# Side-chain requirements of a minibinder against a Synechococcales redox protein

A cysteine set in a loop stood out from an otherwise helical site on the target, a redox protein from Synechococcales, or possibly one domain of it. The helices presented aliphatic side chains among arginines and acidic residues.

Target sequence: MTRISCRYEGDLHCSAEHGPSGVAVHTDAPPDHDGRGESFSPTDLLATALGTCILTVMGITAKRRNWSVTDATASVEKVMSQTGARRIDTLRVLITLPQGLSEDQVQLFKRVAYDCPVKRNLEPSMSIDLIWC

Starting 69-residue minibinder: GYSERTREFLKDFMAVEEELHRRRANGEDEWEVRYLFMMDAFEIFDKYGKGNPEIRKMFFKMDDEVKAQ

The binder met the site with its second and third helices. All structures and binding outcomes described here were predicted by computer, and none was measured. Each mutant was made from, and compared with, the best design up to that point, termed the parent sequence.

(1) F45L strengthened predicted binding and was carried forward. Leucine lay against target Asp104, as phenylalanine had from this position in the second helix. Nearby, binder Met39 exchanged target Leu108 for Arg65, and binder Phe42 gained contact with target Arg111. The smaller side chain may have let its neighbours settle more favourably.

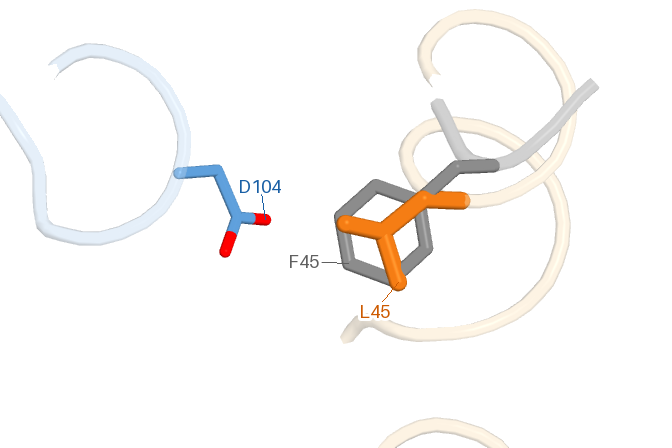
F45L beside target Asp104, with the old side chain in gray, the new one in orange and target residues in blue. Here and below, any dashes link polar atoms that lie close in one sampled model; the text follows the consensus of the predictions, so the two can differ.

(2) M39Y made predicted binding much weaker. In the parent sequence, Met39 rested against target Thr61, Arg64 and Arg65, with a backbone hydrogen bond to the last. The mutant could not be placed reliably, suggesting that a rigid ring fitted poorly where a flexible chain had lain.

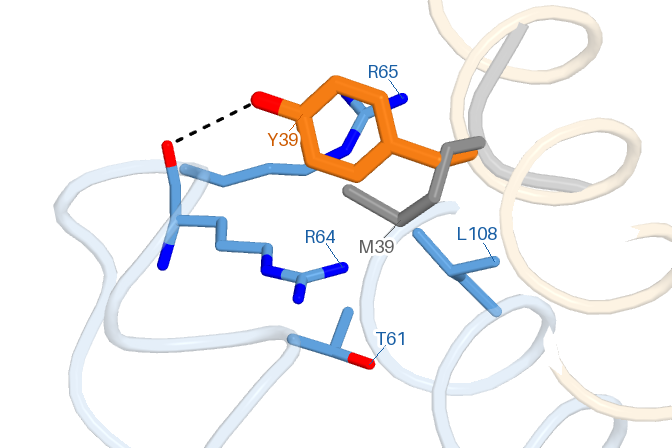
M39Y among target Thr61, Arg64, Arg65 and Leu108.

(3) With W31E, predicted binding was far weaker. Binder Trp31, in the second helix, had covered target Pro117 and hydrogen-bonded to the backbone of target Asp115. Glutamate offers neither a broad nonpolar face nor a side-chain donor, which may explain why no convincing complex emerged.

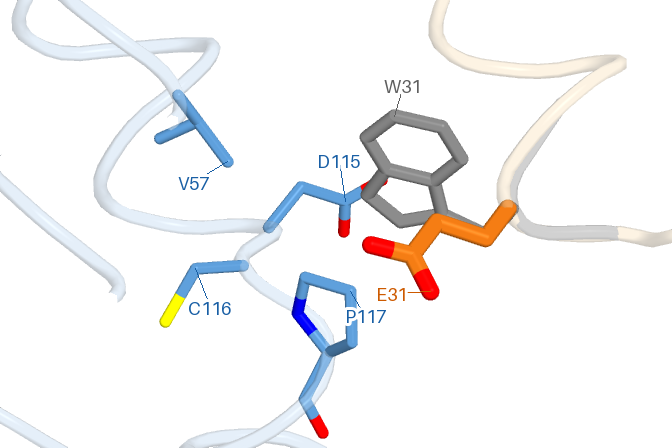
W31E overlaid on the parent pose, with target Val57, Asp115, Cys116 and Pro117.

(4) Y35R+D46W greatly weakened predicted binding. Binder Tyr35 had hydrogen-bonded to target Thr61 and leaned on Arg64 and Val112, while binder Asp46 formed a salt bridge with target Arg65. The mutant had no dependable binding mode. Adding a positive charge and removing a negative one could each be costly beside these arginines, but the effects were not separated.

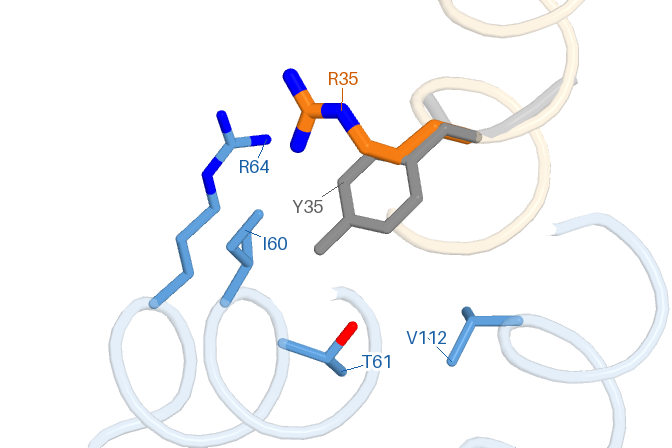
Y35R overlaid on the parent pose, with target Ile60, Thr61, Arg64 and Val112.

(5) M39T gave much weaker predicted binding, and the binder's placement became uncertain. Short, branched threonine probably could not span target Thr61, Arg64 and Arg65 as methionine did. Together with the tyrosine result, this suggested a need for both reach and flexibility.

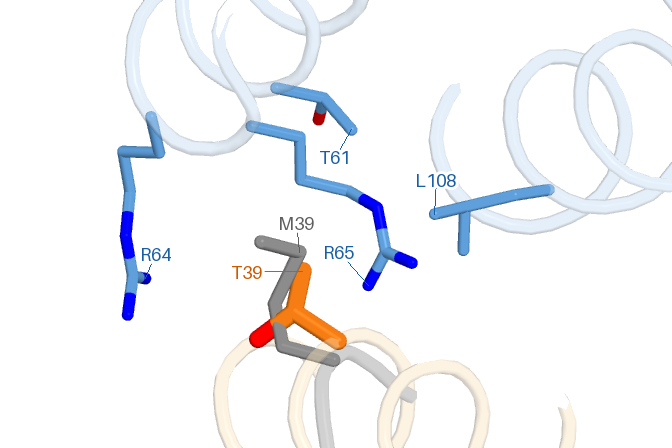
M39T among target Thr61, Arg64, Arg65 and Leu108.

(6) Predicted binding was far weaker after D63Y. In the binder's third helix, a salt bridge to target Arg111 gave way to a ring lying against that arginine, while binder Lys67 gained a salt bridge to target Asp115. This exchange of contacts did not readily explain so large a loss.

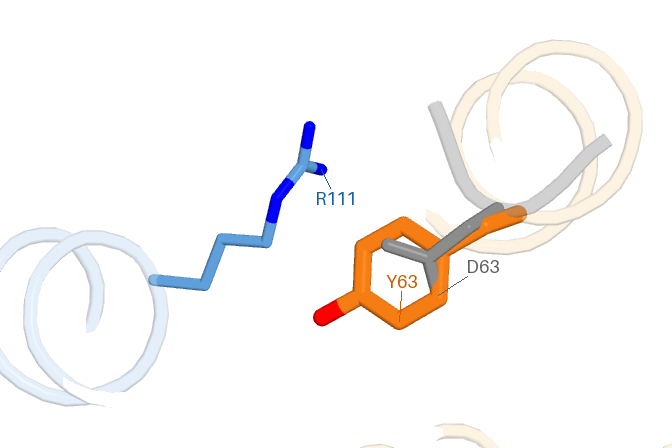
D63Y beside target Arg111.

(7) E43I weakened predicted binding. Both glutamate and isoleucine only grazed target Arg65 from the second helix, although binder Phe60 lost its contact with target Arg111. A negative charge near Arg65 may have been useful even without a direct salt bridge.

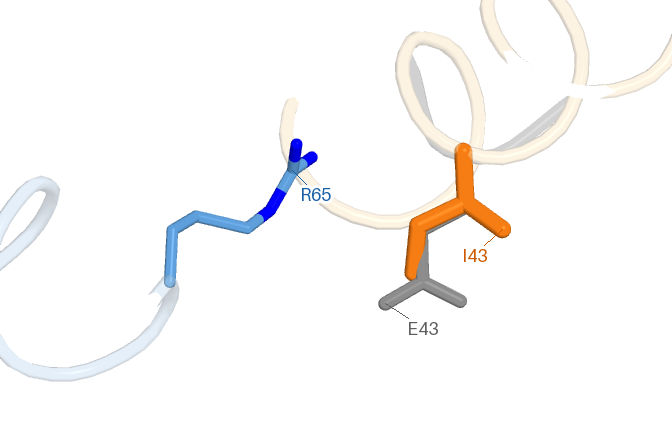
E43I beside target Arg65.

(8) The W31V mutant was predicted to bind much more weakly and had no trustworthy placement. Valine is nonpolar, but it was probably too short to cover target Pro117, and its side chain cannot hydrogen-bond to the backbone of target Asp115. Hydrophobicity alone appeared insufficient here.

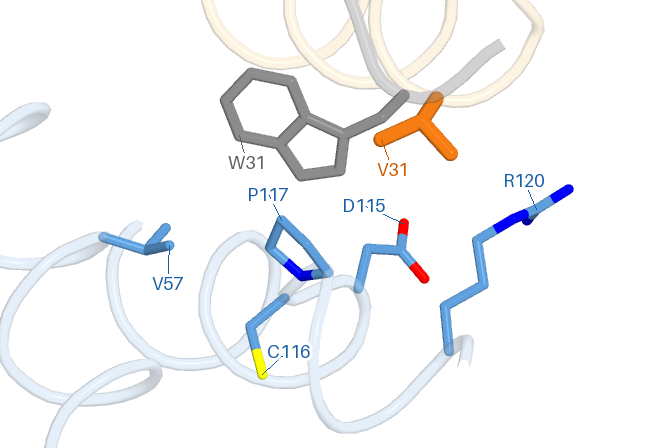
W31V with target Val57, Asp115, Cys116, Pro117 and Arg120.

(9) Y35H+F42R left predicted binding far weaker. It replaced two binder rings: Tyr35, against target Thr61, Arg64 and Val112, and Phe42, against target Gln107, Leu108 and Arg111. No reliable complex was obtained. An arginine would plausibly be unwelcome beside a leucine and another arginine, although the smaller, more polar histidine could also have contributed.

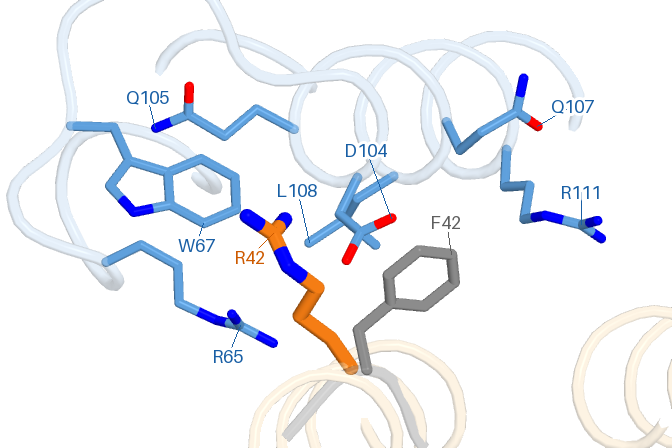
F42R overlaid on the parent pose, with target residues including Gln107, Leu108 and Arg111.

(10) W31F resulted in weaker predicted binding. Phenylalanine kept the contact with target Pro117 but lacked the indole NH needed to bond to the backbone of target Asp115, and binder Phe60 also parted from target Arg111. The loss was milder than with glutamate or valine, suggesting that a nonpolar ring supplied part of tryptophan's contribution.

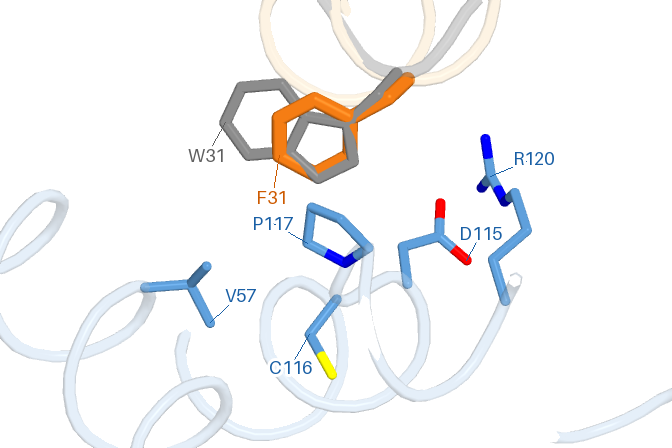
W31F with target Val57, Asp115, Cys116, Pro117 and Arg120.

(11) For L45I+R56S, modelled binding was much weaker. Binder Leu45 had touched target Asp104, and binder Arg56, in the third helix, had formed salt bridges with both Glu103 and Asp104 of the target. The mutant's position could not be established. Losing those charge pairs was a plausible cause, but an effect of isoleucine's different branching could not be excluded.

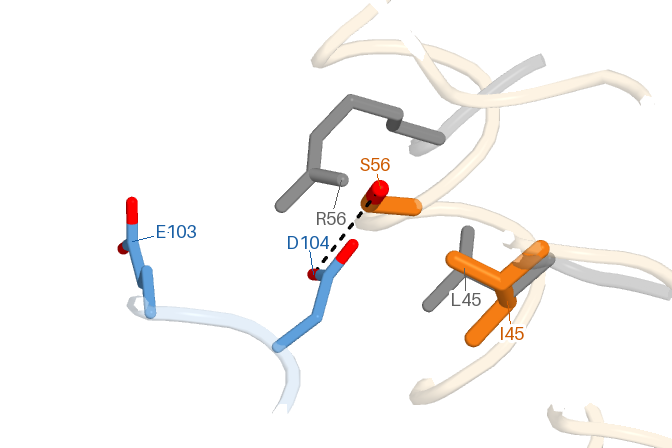
L45I+R56S beside target Glu103 and Asp104.

(12) Y35F+E43D gave stronger predicted binding, and both mutations entered the parent sequence. Binder Phe35 gave up the hydrogen bond to target Thr61, kept Arg64 and Val112, and added Ile60. Binder Asp43 formed a salt bridge with target Arg65, which glutamate had scarcely reached, and binder Met39 regained target Leu108. The tyrosine hydroxyl thus seemed dispensable, although the gain could have come from nonpolar packing, charge pairing or both.

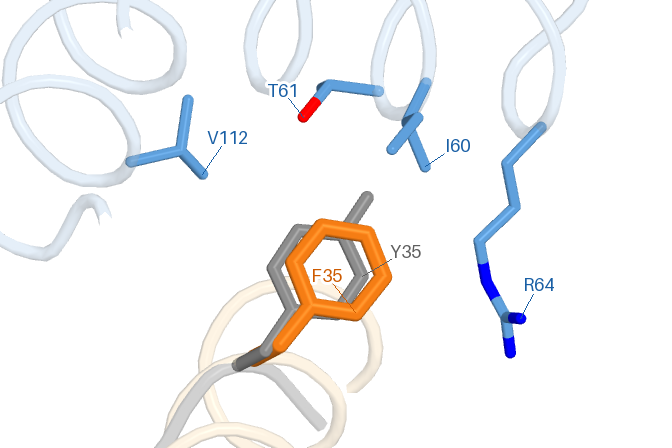
Y35F among target Ile60, Thr61, Arg64 and Val112.

(13) W31Y+D63L weakened predicted binding sharply. Binder Tyr31 still met target Pro117 but lacked the hydrogen bond to the Asp115 backbone, and binder Leu63 lay against target Arg111 in place of a salt bridge. Binder Met38 also shifted from target Val112 and Asp115 to Leu108, and binder Met39 lost its packing against target Arg65. The loss could not be assigned to either mutation alone.

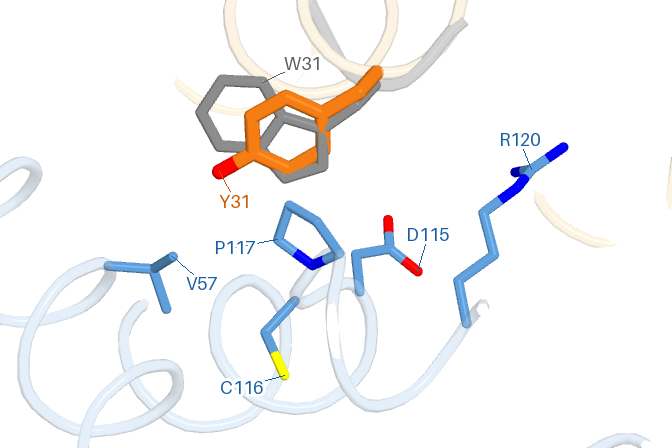
W31Y with target Val57, Asp115, Cys116, Pro117 and Arg120.

(14) With W31R, binding was predicted to be far weaker, and no credible arrangement was found. Arginine can donate hydrogen bonds, but it presumably replaced the indole poorly over target Pro117 and may have been repelled by target Arg120.

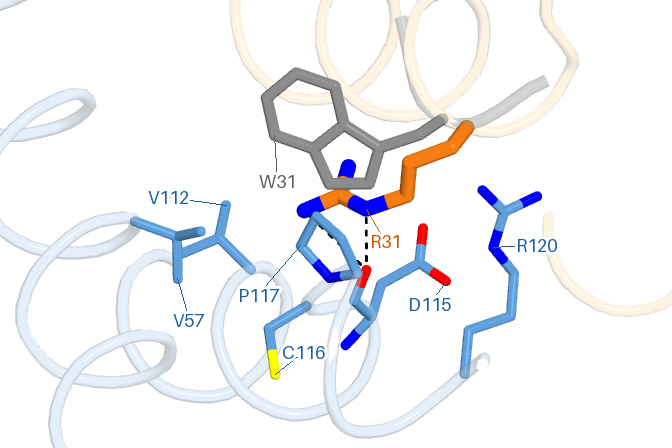
W31R with target Val57, Val112, Asp115, Cys116, Pro117 and Arg120.

(15) F60M made predicted binding weaker. The binder's third-helix phenylalanine had rested on target Gln107, whereas methionine only brushed target Asp104 and Arg111. A broad ring apparently filled this space better than a narrow, flexible chain.

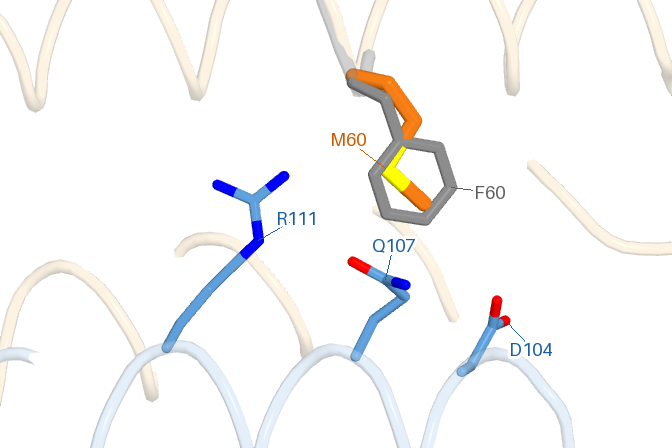
F60M near target Asp104, Gln107 and Arg111.

(16) Much weaker predicted binding followed R34L. Binder Arg34 had lain along target Asp115 and formed a salt bridge with it, while leucine hardly reached it. Binder Met38 also lost that aspartate, although binder Lys67 now paired with it. The original salt bridge seemed to outweigh any repulsion from nearby target Arg120.

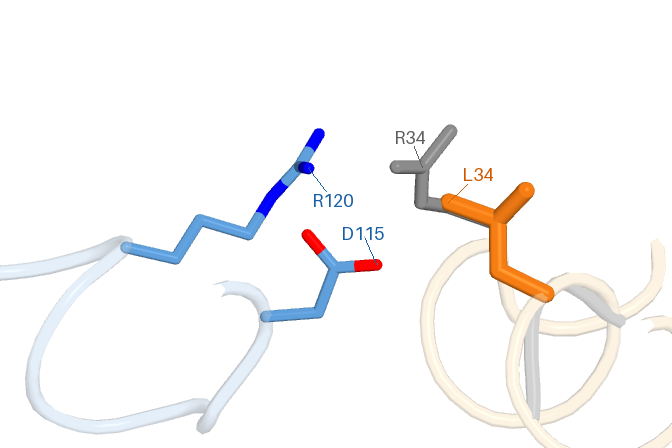
R34L near target Asp115 and Arg120.

(17) K67M led to stronger predicted binding and was retained in the parent sequence. The lysine, near the binder's C-terminus, had pressed against target Arg111, whereas methionine made only a glancing contact with target Asp115. Since no substantial contact was added, the benefit may have come from removing a positive charge beside the arginine.

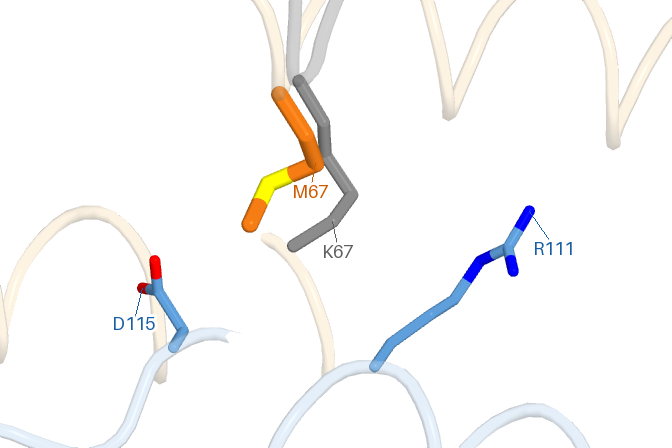
K67M near target Arg111 and Asp115.

(18) Predicted binding weakened with M38Q+L45Y. Binder Met38 had packed against target Arg111 and Val112, but the polar glutamine only skimmed Leu108 and Arg111. Binder Tyr45 added a hydrogen bond to target Asp104, while binder Phe35 and Phe42 lost target Arg64 and Gln107, respectively. Looser packing probably outweighed the new bond, whichever mutation caused it.

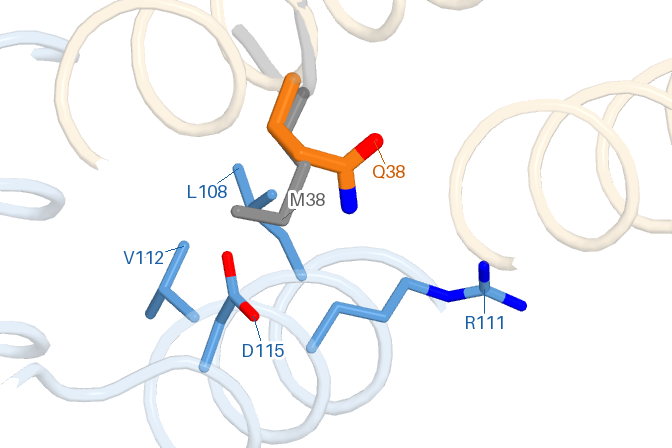
M38Q among target Leu108, Arg111, Val112 and Asp115.

(19) D63F left predicted binding essentially unchanged and was not adopted. Phenylalanine lay against target Arg111, and this contact may have compensated for the lost salt bridge. Tyrosine had made a similar contact in an earlier parent sequence yet fared far worse. The contacts did not reveal whether its hydroxyl or the different background was responsible.

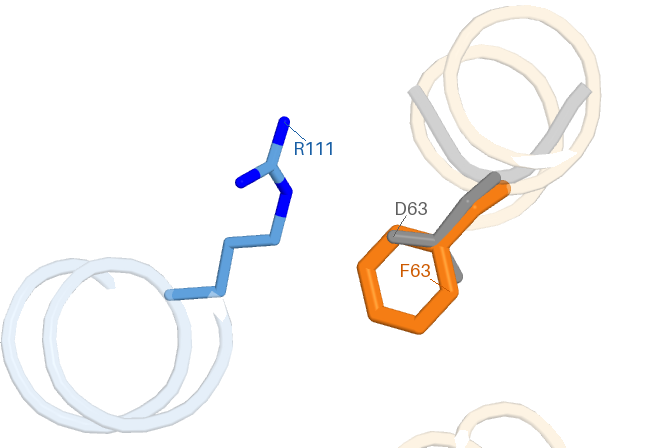
D63F beside target Arg111.

The best design overall was mutant 17, which carried Y35F+E43D+F45L+K67M. Its predicted binding was far stronger than that of the starting design, and its interface was modelled with confidence.

Final sequence: GYSERTREFLKDFMAVEEELHRRRANGEDEWEVRFLFMMDAFDILDKYGKGNPEIRKMFFKMDDEVMAQ

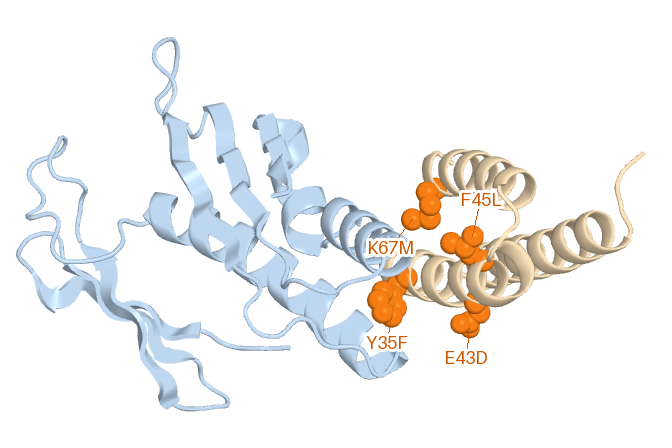
The whole final complex, with the target in pale blue, the binder in pale orange and the side chains that differ from the start as orange spheres.

Taken together, the predictions favoured a largely nonpolar face on the binder's second helix. Trp31 covered target Pro117 while bonding to the Asp115 backbone, and no replacement matched it. Flexible Met39 suited the surface around target Thr61, Arg64 and Arg65, and leucine was preferred to phenylalanine at binder position 45. Binder Phe35, Met38 and Phe42 completed this face, although they were examined only in double mutants. On the third helix, Phe60 was preferred to methionine.

Around this core, the predictions favoured complementary charges: binder Arg34 against target Asp115 and, on less direct evidence, binder Arg56 against target Glu103 and Asp104, and binder Asp43 and Asp46 against target Arg65. Near target Arg111, binder position 63 accepted aspartate or phenylalanine, and position 67 did better with methionine than lysine. The changes to avoid in the binder were replacing Trp31, putting a bulky ring or a short polar residue at 39, placing tyrosine at 63, and removing the charge at 34 or 43.